The target is an SRPBCC family protein.

Target sequence: MQVAENFVTSAEPAIVWKVLADVERWHEWTPTVLEIKPLGNSGMVVGARYRVVQPRLRPAVYQVTECVPDRRFTWVQRFPGAAMVADHRITQREASTEVELSFSSSGLLGNIVGKVFSRLITNYVRTEARSLKHRCESGI

Starting binder sequence: NEGRELFLEVLDLPSEFFDEDELEEFLESFLEVVAEEIQELEQLIEELEAKGEKDSEEFKKTKREFEIAVEIEEAAFAYYVKFKKNRKKKKQ

Computed backbone of the complex, before any changes:
């Protein structure tokens, strides 16, 4: 299963990145996150682990597997039979910035769970994208 | 078995705030999706057999996934039957 949402913004890539990479503050701008806390030293670097709490879901641990400042980061939740990948990409266009948020699942259990929760996940990715756009364009 | 262990992992995914109506709906959706996954795996097995690929790594992996998916379905159905029986007792 895979879900992706894109938007275009006048905000510069560095502004979008600053909002995205500051994961402990996501609860301030998206209703899809109740809390995000580091499980060690804070910071957006490969290997960093975060406990993410979302409405209607058990708390999950995501680990950063890719981080390119101003461009993207990826983090992954793993449990038996499943990998859940959340990807956040920023692309500079001539007059604007394009942002893509995506979520995908793999493994036998991951495929089943991804389909069962597909409506919830789609709603969360869409809401997160809209909220991110609003945050970036509000100058906060 | 492996399928039972995987189903137990699934039971921890909804937050503790799911009421019994929401959990019932979750279990019914899960059983429907598992049945669909089993059908898809069965169809892929048949397609690989028709291509003469019964010795391929893809066939072996697909066959194992099918077996595990059947185990998941069995564990989920057993849990669902018990859940429905217990709900009936509480509503009386």
């Amino acid at each position: 299963m895979q879900v992706a949402e894109n938007f275009v913004t006048s905000a510069e890539p560095a502004i979008v990145w600053k909002v995205l990479a500051d994961v402990e503050r996501w609860h301030e701008w998206t209703p899809t996150v109740l809390e995000i806390k580091p499980l060690g030293n804070s910071g957006m670097v490969v290997g960093a682990r975060y406990r993410v709490v979302q409405p209607r879901l058990r708390p999950a641990v995501y680990q950063v597997t890719e981080c390119v400042p101003d461009r993207r980061f990826t983090w992954v939740q793993r449990f038996p039979g499943a990998a859940m990948v959340a990807d956040h990409r920023i692309t500079q266009r001539e007059a604007s910035t394009e942002v893509e948020l995506s979520f995908s699942s793999s493994g036998l259990l991951g495929n089943i769970v991804g389909k069962v929760f597909s409506r919830l996940i789609t709603n969360y990715v869409r809401t997160e994208a809209r909220s991110l756009k609003h945050r970036c364009e509000s100058g906060i | 078995n492996e399928g039972r262990e995987l189903f137990l992992e699934v039971l921890d995914l909804p937050s503790e705030f799911f009421d019994e109506d929401e959990l019932e709906e979750f279990l019914e959706s899960f059983l429907e999706v598992v049945a669909e996954e089993i059908q898809e795996l069965e169809q892929l097995i048949e397609e690989l057999e028709a291509k003469g690929e019964k010795d391929s790594e893809e066939f072996k992996k697909t066959k194992r996934e099918f077996e595990i998916a059947v185990e998941i379905e069995e564990a989920a159905f057993a849990y669902y039957v018990k859940f429905k029986k217990n709900r009936k007792k509480k509503k009386q």

Every structure and outcome here comes from a prediction model's view of the interface, and none from a lab measurement.

## Variant 1: positions 6 and 9

What does p.Leu6Gly/p.Glu9Leu do in the binder's first helix?

Result: Computed binding goes down, and the starting design remains the reference. Leu6 rests against target Pro80 and Leu109, whereas glycine, with no side chain, only grazes Leu109. Leu9 keeps Glu9's contact with target Phe79 but loses Pro80, Leu109 and the salt bridge to Arg58. Binder Leu13 also loses its backbone hydrogen bond to Arg58. Either change could be responsible.

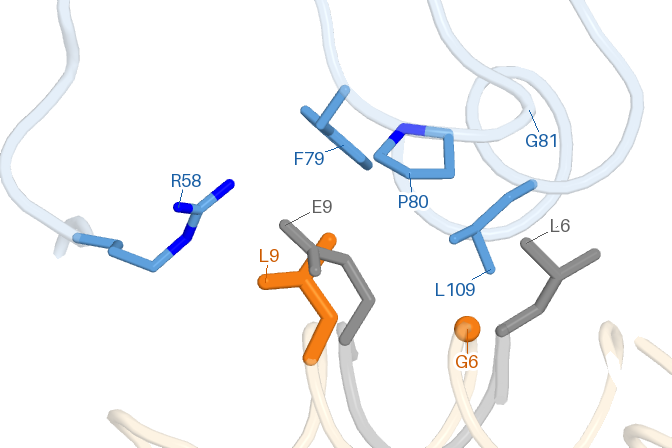
The p.Leu6Gly/p.Glu9Leu site with target Arg58, Phe79, Pro80 and Leu109, showing old side chains in gray, new ones in orange and target residues in blue. In every panel, a dashed line is a polar contact in that particular model; the discussion ignores those that don't recur across predictions.

## Variant 2: positions 6 and 18

How does the binder fare with p.Leu6Gln/p.Phe18Trp?

Result: It is a better predicted binder and becomes the reference. Gln6 preserves leucine's contacts with target Pro80 and Leu109. In the loop after the first helix, Trp18 lies against target Arg56 as phenylalanine did, but also hydrogen-bonds to its backbone and reaches Phe117. Tryptophan's larger ring and NH donor offer a plausible explanation, though neither change is tested alone.

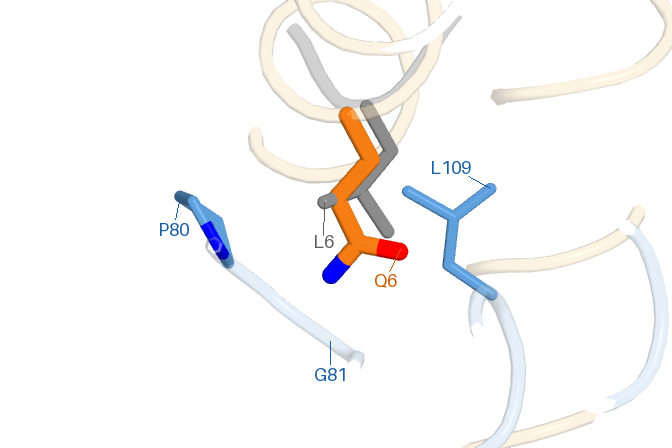
The p.Leu6Gln change beside target Pro80, Gly81 and Leu109.

## Variant 3: positions 15 and 17

What follows from p.Ser15Asp/p.Phe17Ser in the binder's loop?

Result: Computed binding goes up, so this is the new reference. Asp15 retains serine's backbone pairing with target Arg56 and its contact with Leu57, adds a hydrogen bond to the Arg56 backbone, and touches Arg58. Phe17 had no lasting partner, while Ser17 hydrogen-bonds to Arg56. The backbone of binder Pro14 now bonds to Arg58 too. Short polar side chains seem well suited to this arginine-rich target loop.

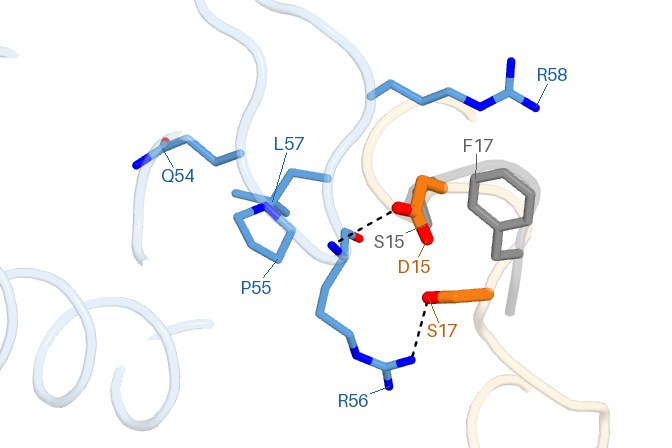
The p.Ser15Asp/p.Phe17Ser changes with target Arg56, Leu57 and Arg58.

## Variant 4: positions 12 and 69

Where does p.Asp12Gly/p.Ala69Lys leave the design?

Result: This is a poorer predicted binder, and variant 3 stays the reference. Position 12, in the first helix, only brushes target Arg58 before and after. Position 69, in the third, meets target Leu108 either way. Elsewhere, binder Glu9 regains its Arg58 salt bridge, but Pro14 and Ser17 lose backbone hydrogen bonds. Glycine's flexibility may unsettle the nearby loop.

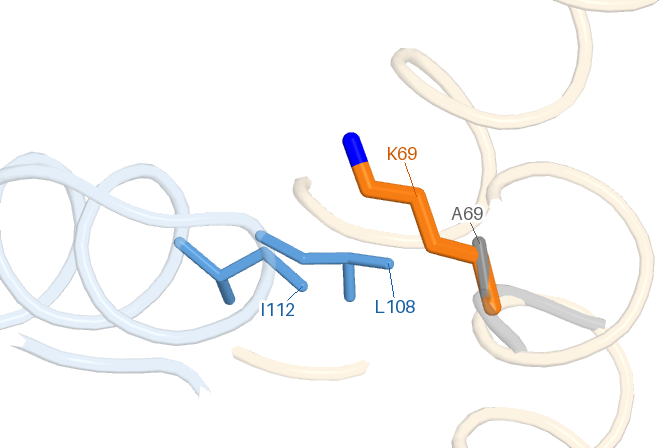
The p.Ala69Lys change near target Leu108 and Ile112.

## Variant 5: positions 6 and 17

What comes of two asparagines, p.Gln6Asn/p.Ser17Asn?

Result: Computed binding goes down, so neither is kept. Asn6, one carbon shorter than glutamine, holds target Leu109 but loses Pro80. Asn17 makes none of serine's hydrogen bonds to target Arg56. Both positions remain polar, which suggests that length and geometry matter as well.

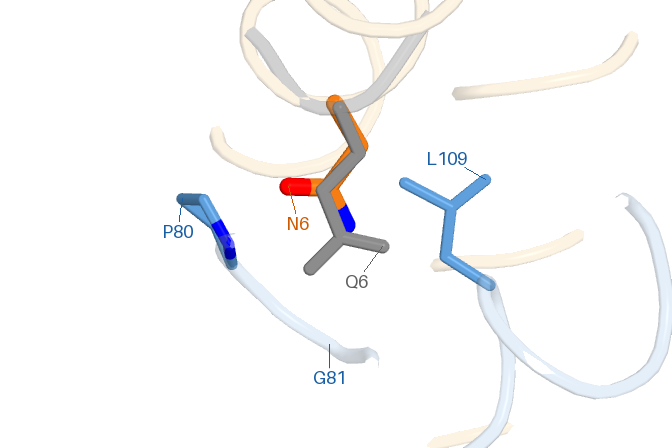
The p.Gln6Asn change with target Pro80, Gly81 and Leu109.

## Variant 6: positions 26 and 30

How does the binder's second helix respond to p.Phe26Thr/p.Phe30Trp?

Result: The pair makes a poorer predicted binder and is dropped. Phe26 covers Val116 and Phe117 on the target's helix, while the smaller threonine reaches only Phe117. Trp30 adds target Val113 to the Leu109, Ile112 and Val116 that phenylalanine touches, but binder Leu13 loses Val113. The bigger ring may simply displace a neighbour on this hydrophobic surface.

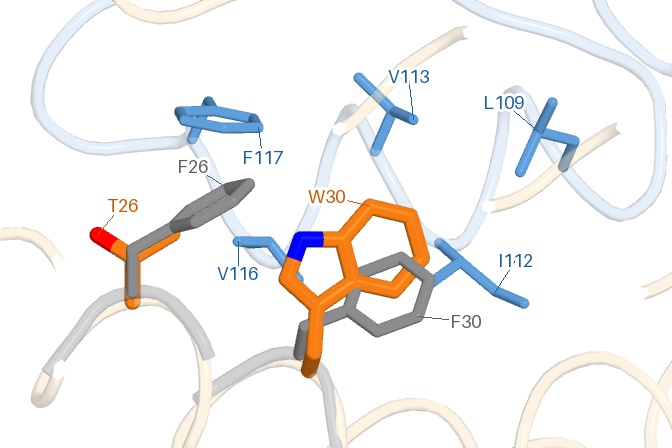
The p.Phe26Thr/p.Phe30Trp changes against target Leu109, Ile112, Val113, Val116 and Phe117.

## Variant 7: positions 22 and 65

What is the effect of removing two negative charges with p.Glu22Gln/p.Glu65Phe?

Result: Computed binding is about level, and the reference stands. Gln22, in the second helix, gives up the salt bridge to target Arg56, and binder Ser17 loses its bonds to that arginine. Phe65, in the third, settles against target Leu108, which glutamate only skimmed. Either these contacts matter little, or the gain offsets the losses.

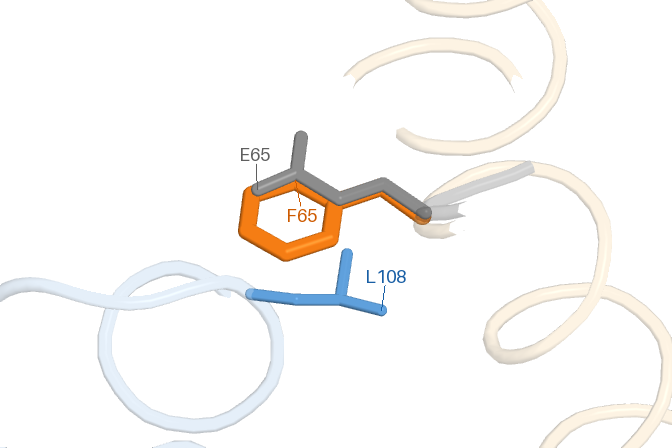
The p.Glu65Phe change next to target Leu108.

## Variant 8: positions 13 and 65

What happens with two arginines, p.Leu13Arg/p.Glu65Arg?

Result: Computed binding goes down sharply, and the variant is set aside. Leu13, at the end of the first helix, pairs its backbone with target Arg58 and nestles against Val113 and Phe117. Arg13 holds none of these, and the binder shifts, losing loop hydrogen bonds. Arg65 ends up near target Arg119. Both a charge on a hydrophobic patch and repulsion between arginines could contribute.

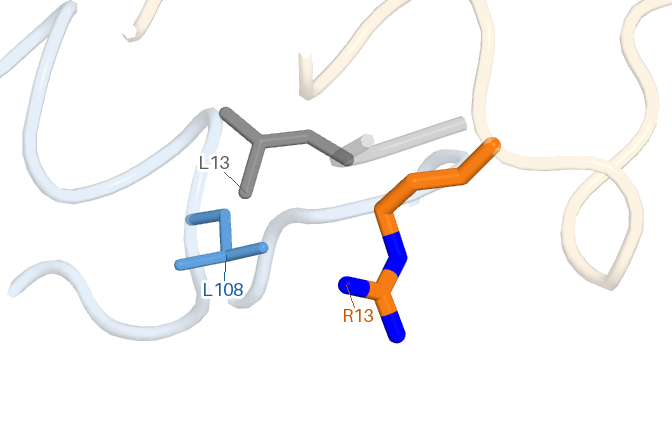
The p.Leu13Arg change, with the old binder laid onto the new pose and target Leu108 drawn.

## Variant 9: positions 33 and 34

What does p.Val33Phe/p.Val34Gly do midway along the second helix?

Result: It gives a far poorer predicted binder and is not carried forward. Both valines sit against target Ile112, with Val33 also meeting Lys115 and Val116. The variant docks differently: Phe33 lands on target Arg56, Leu57, Arg58 and Phe117, while Gly34 grazes Val116 and Phe117. A bulky ring beside a missing side chain probably spoils the original close fit.

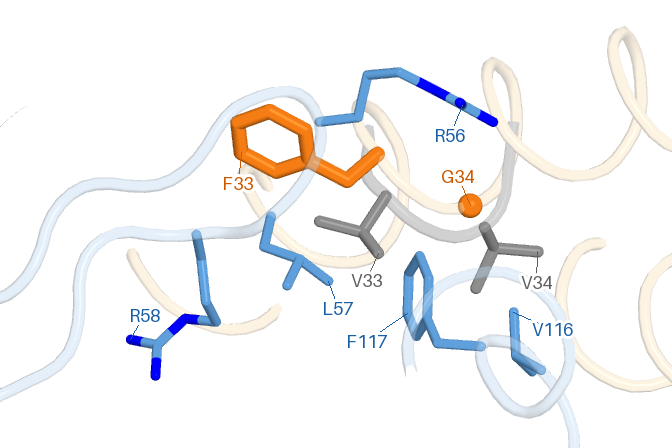
The p.Val33Phe/p.Val34Gly changes with target Arg56, Leu57, Arg58, Val116 and Phe117, the old binder laid onto the new pose.

## Variant 10: positions 6 and 65

How does p.Gln6Met/p.Glu65Asp compare with the reference?

Result: The two are roughly equal as predicted binders, so variant 3 is retained. Met6 keeps target Pro80 and Leu109 and adds Gly81, while Asp65 sits more fully against Leu108. Position 6 appears to accept polar or nonpolar side chains that are long enough to reach Pro80.

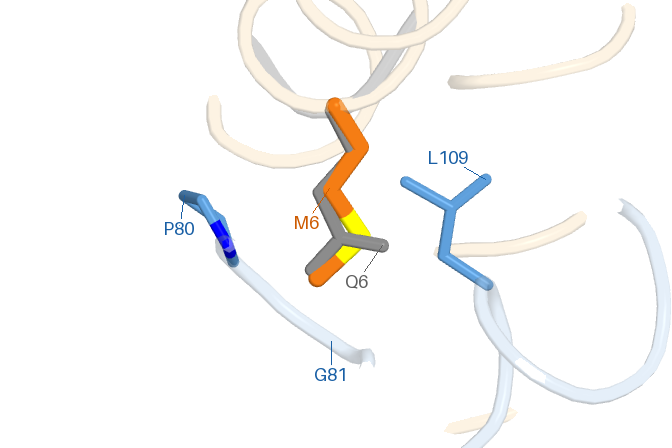
The p.Gln6Met change beside target Pro80, Gly81 and Leu109.

## Variant 11: positions 14 and 68

What does p.Pro14Gln/p.Ile68Leu bring?

Result: Computed binding goes down, leaving the reference in place. Gln14 keeps proline's backbone hydrogen bond to target Arg58 but loses its contact with Phe117. In the third helix, Leu68 meets target Leu108 just as isoleucine does. Proline's ring may both supply a hydrophobic contact and stiffen the loop, though the leucine cannot be ruled out as a cause.

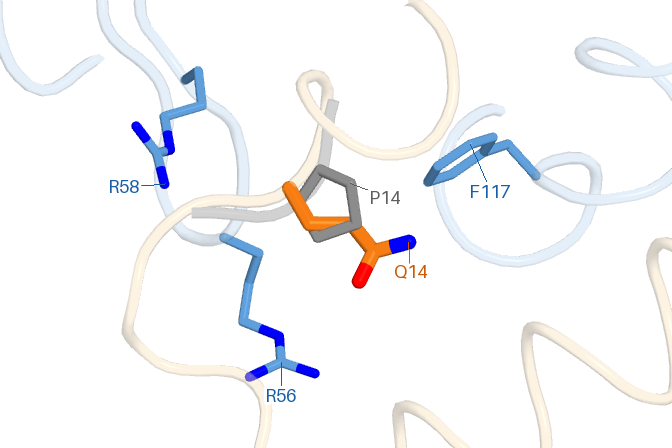
The p.Pro14Gln change with target Arg56, Arg58 and Phe117.

## Variant 12: positions 15 and 22

How does the design take p.Asp15Ile/p.Glu22Pro?

Result: It becomes a much poorer predicted binder, and both changes are discarded. Ile15 loses aspartate's hydrogen bonds and only skims target Arg56, Leu57 and Arg58. Pro22 forfeits the Arg56 salt bridge, and binder Pro14 and Ser17 lose backbone bonds. Variant 7 held level without that bridge, so likelier causes are a branched, nonpolar residue in the loop or proline distorting the second helix.

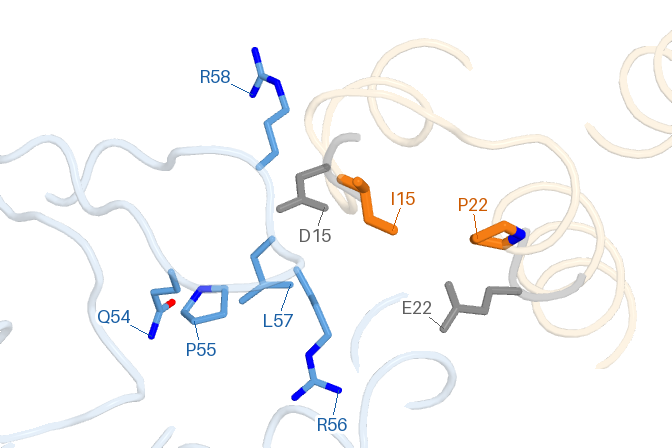
The p.Asp15Ile/p.Glu22Pro changes near target Arg56, Leu57 and Arg58.

## Variant 13: positions 15 and 40

What is the outcome of p.Asp15Glu/p.Glu40His?

Result: Computed binding goes down, and the reference is unchanged. Glu15 has aspartate's charge but keeps none of its contacts with the target loop, and binder Leu13 loses its backbone pairing with Arg58. In the second helix, His40 gives up only a marginal contact with target Lys115. The extra carbon at position 15 is the likelier problem.

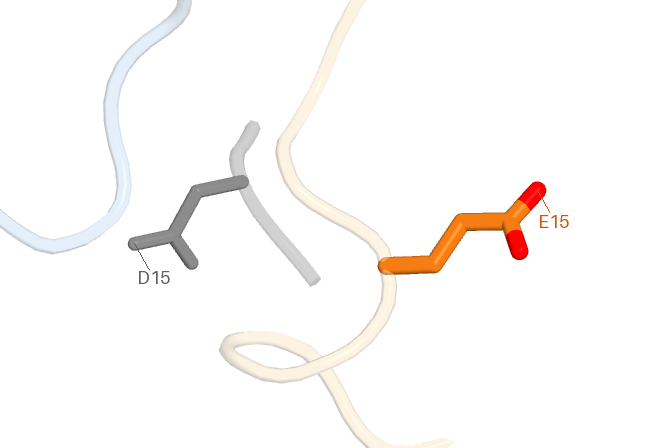
The p.Asp15Glu change, with the old binder laid onto the new pose and no target residue close enough to draw.

## Variant 14: positions 13 and 65

What does the model make of p.Leu13Lys/p.Glu65Tyr?

Result: Computed binding goes down steeply, so the variant is dropped. The binder cannot be placed with any certainty, leaving no new contacts to interpret. Since phenylalanine and aspartate at position 65 appear in level variants, suspicion falls on Lys13, which puts a charge where leucine meets target Val113 and Phe117.

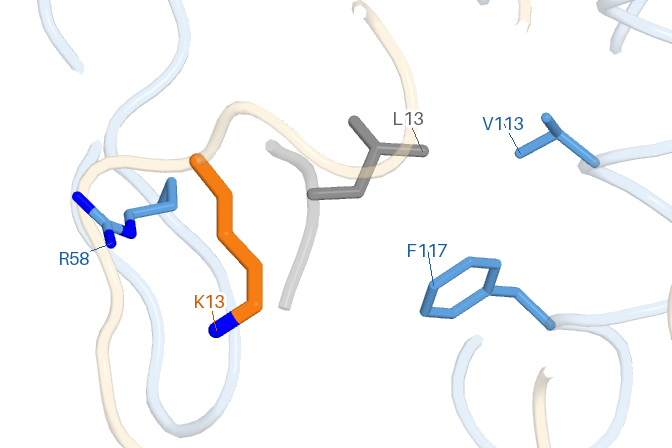
The p.Leu13Lys change with target Arg58, Val113 and Phe117, the variant laid onto the earlier design's pose.

## Variant 15: positions 17 and 30

Where does p.Ser17His/p.Phe30Tyr lead?

Result: This is a far poorer predicted binder, and variant 3 remains the reference. His17 only brushes target Arg56, without serine's hydrogen bonds. Tyr30 keeps target Ile112 and Val116 but loses Leu109, perhaps because its hydroxyl suits that nonpolar surface badly. These modest losses do not fully explain so large a drop.

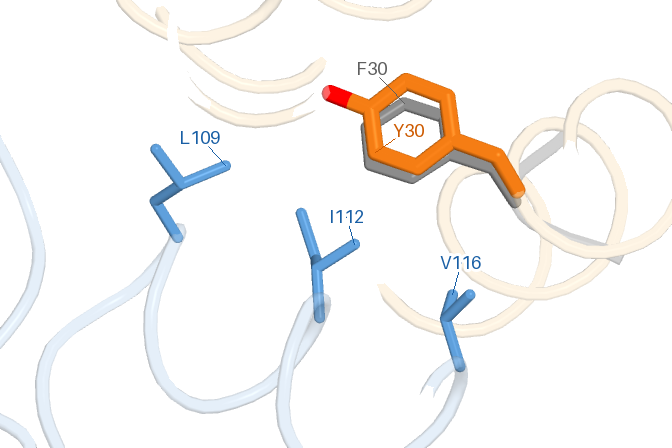
The p.Phe30Tyr change against target Leu109, Ile112 and Val116.

## Variant 16: positions 9 and 22

What difference does p.Glu9Asn/p.Glu22Pro make?

Result: Computed binding goes down a long way, and neither change is adopted. Glu9 lies along target Phe79 and Pro80, while the shorter asparagine just grazes Pro80. Pro22 again loses target Arg56, and binder Leu13 comes away from Arg58, Val113 and Phe117. Both Pro22 variants fare badly, which fits helix distortion, although each carries a second change.

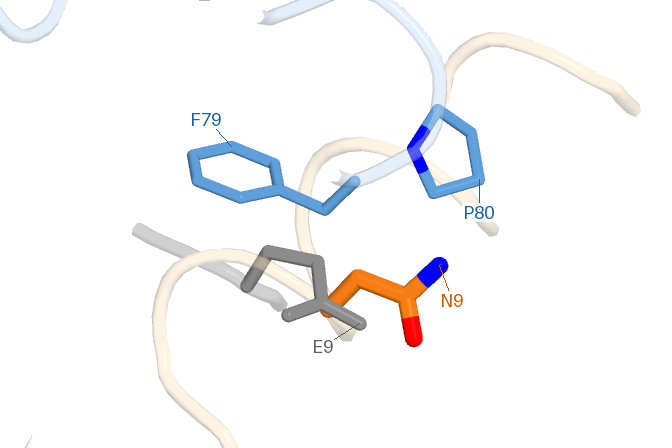
The p.Glu9Asn change beside target Phe79 and Pro80.

## Variant 17: positions 13 and 16

How does p.Leu13Ile/p.Glu16Arg turn out?

Result: Computed binding hardly moves, and the reference stays. Ile13 preserves leucine's backbone pairing with target Arg58 and its contacts with Val113 and Phe117, consistent with a need for hydrophobic bulk here. In the loop, Arg16 loses only glutamate's faint contact with Arg58. Binder Glu9 gains bonds to Arg58 as Pro14 loses its own.

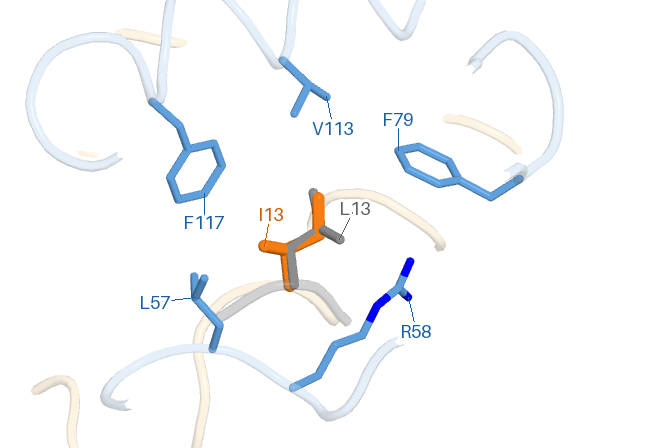
The p.Leu13Ile change with target Arg58, Phe79, Val113 and Phe117.

## What this target wants

The best design is variant 3, carrying p.Leu6Gln/p.Ser15Asp/p.Phe17Ser/p.Phe18Trp. It is a far better predicted binder than the start, and its interface is modelled with confidence.

Final binder sequence: NEGREQFLEVLDLPDESWDEDELEEFLESFLEVVAEEIQELEQLIEELEAKGEKDSEEFKKTKREFEIAVEIEEAAFAYYVKFKKNRKKKKQ

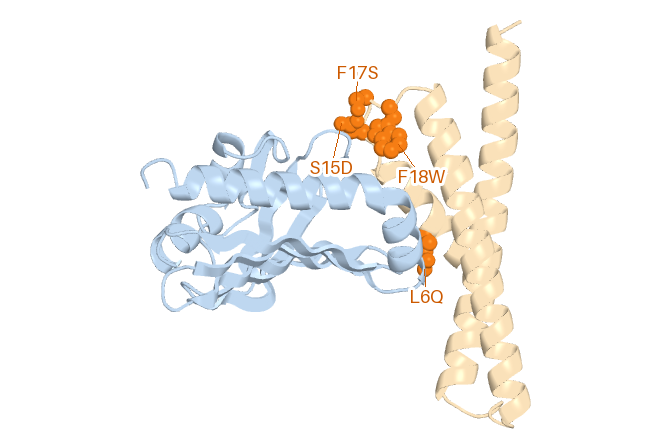
The final complex, with the target in pale blue, the binder in pale orange and side chains that differ from the start as orange spheres.

Along the target's Arg56 to Arg58 loop, the predictions favor hydrogen bonds, many involving backbone. Binder positions 13 to 18 supply them, with proline at 14, short polar residues at 15 and 17 (aspartate and serine), and tryptophan at 18.

On the target's helix, from Leu108 to Phe117, they favor well-fitted hydrophobic side chains: leucine or isoleucine at binder position 13, phenylalanines at 26 and 30, and valines at 33 and 34. Near target Phe79 and Pro80, reach seems to count, with glutamine or methionine at binder position 6 and glutamate at 9.

Because the changes come in pairs, the cautions are inferences. The predictions argue against a positive charge at binder position 13, longer or bulkier residues at 15 and 17, proline at 22, and glycine at the helical positions 6, 12 and 34.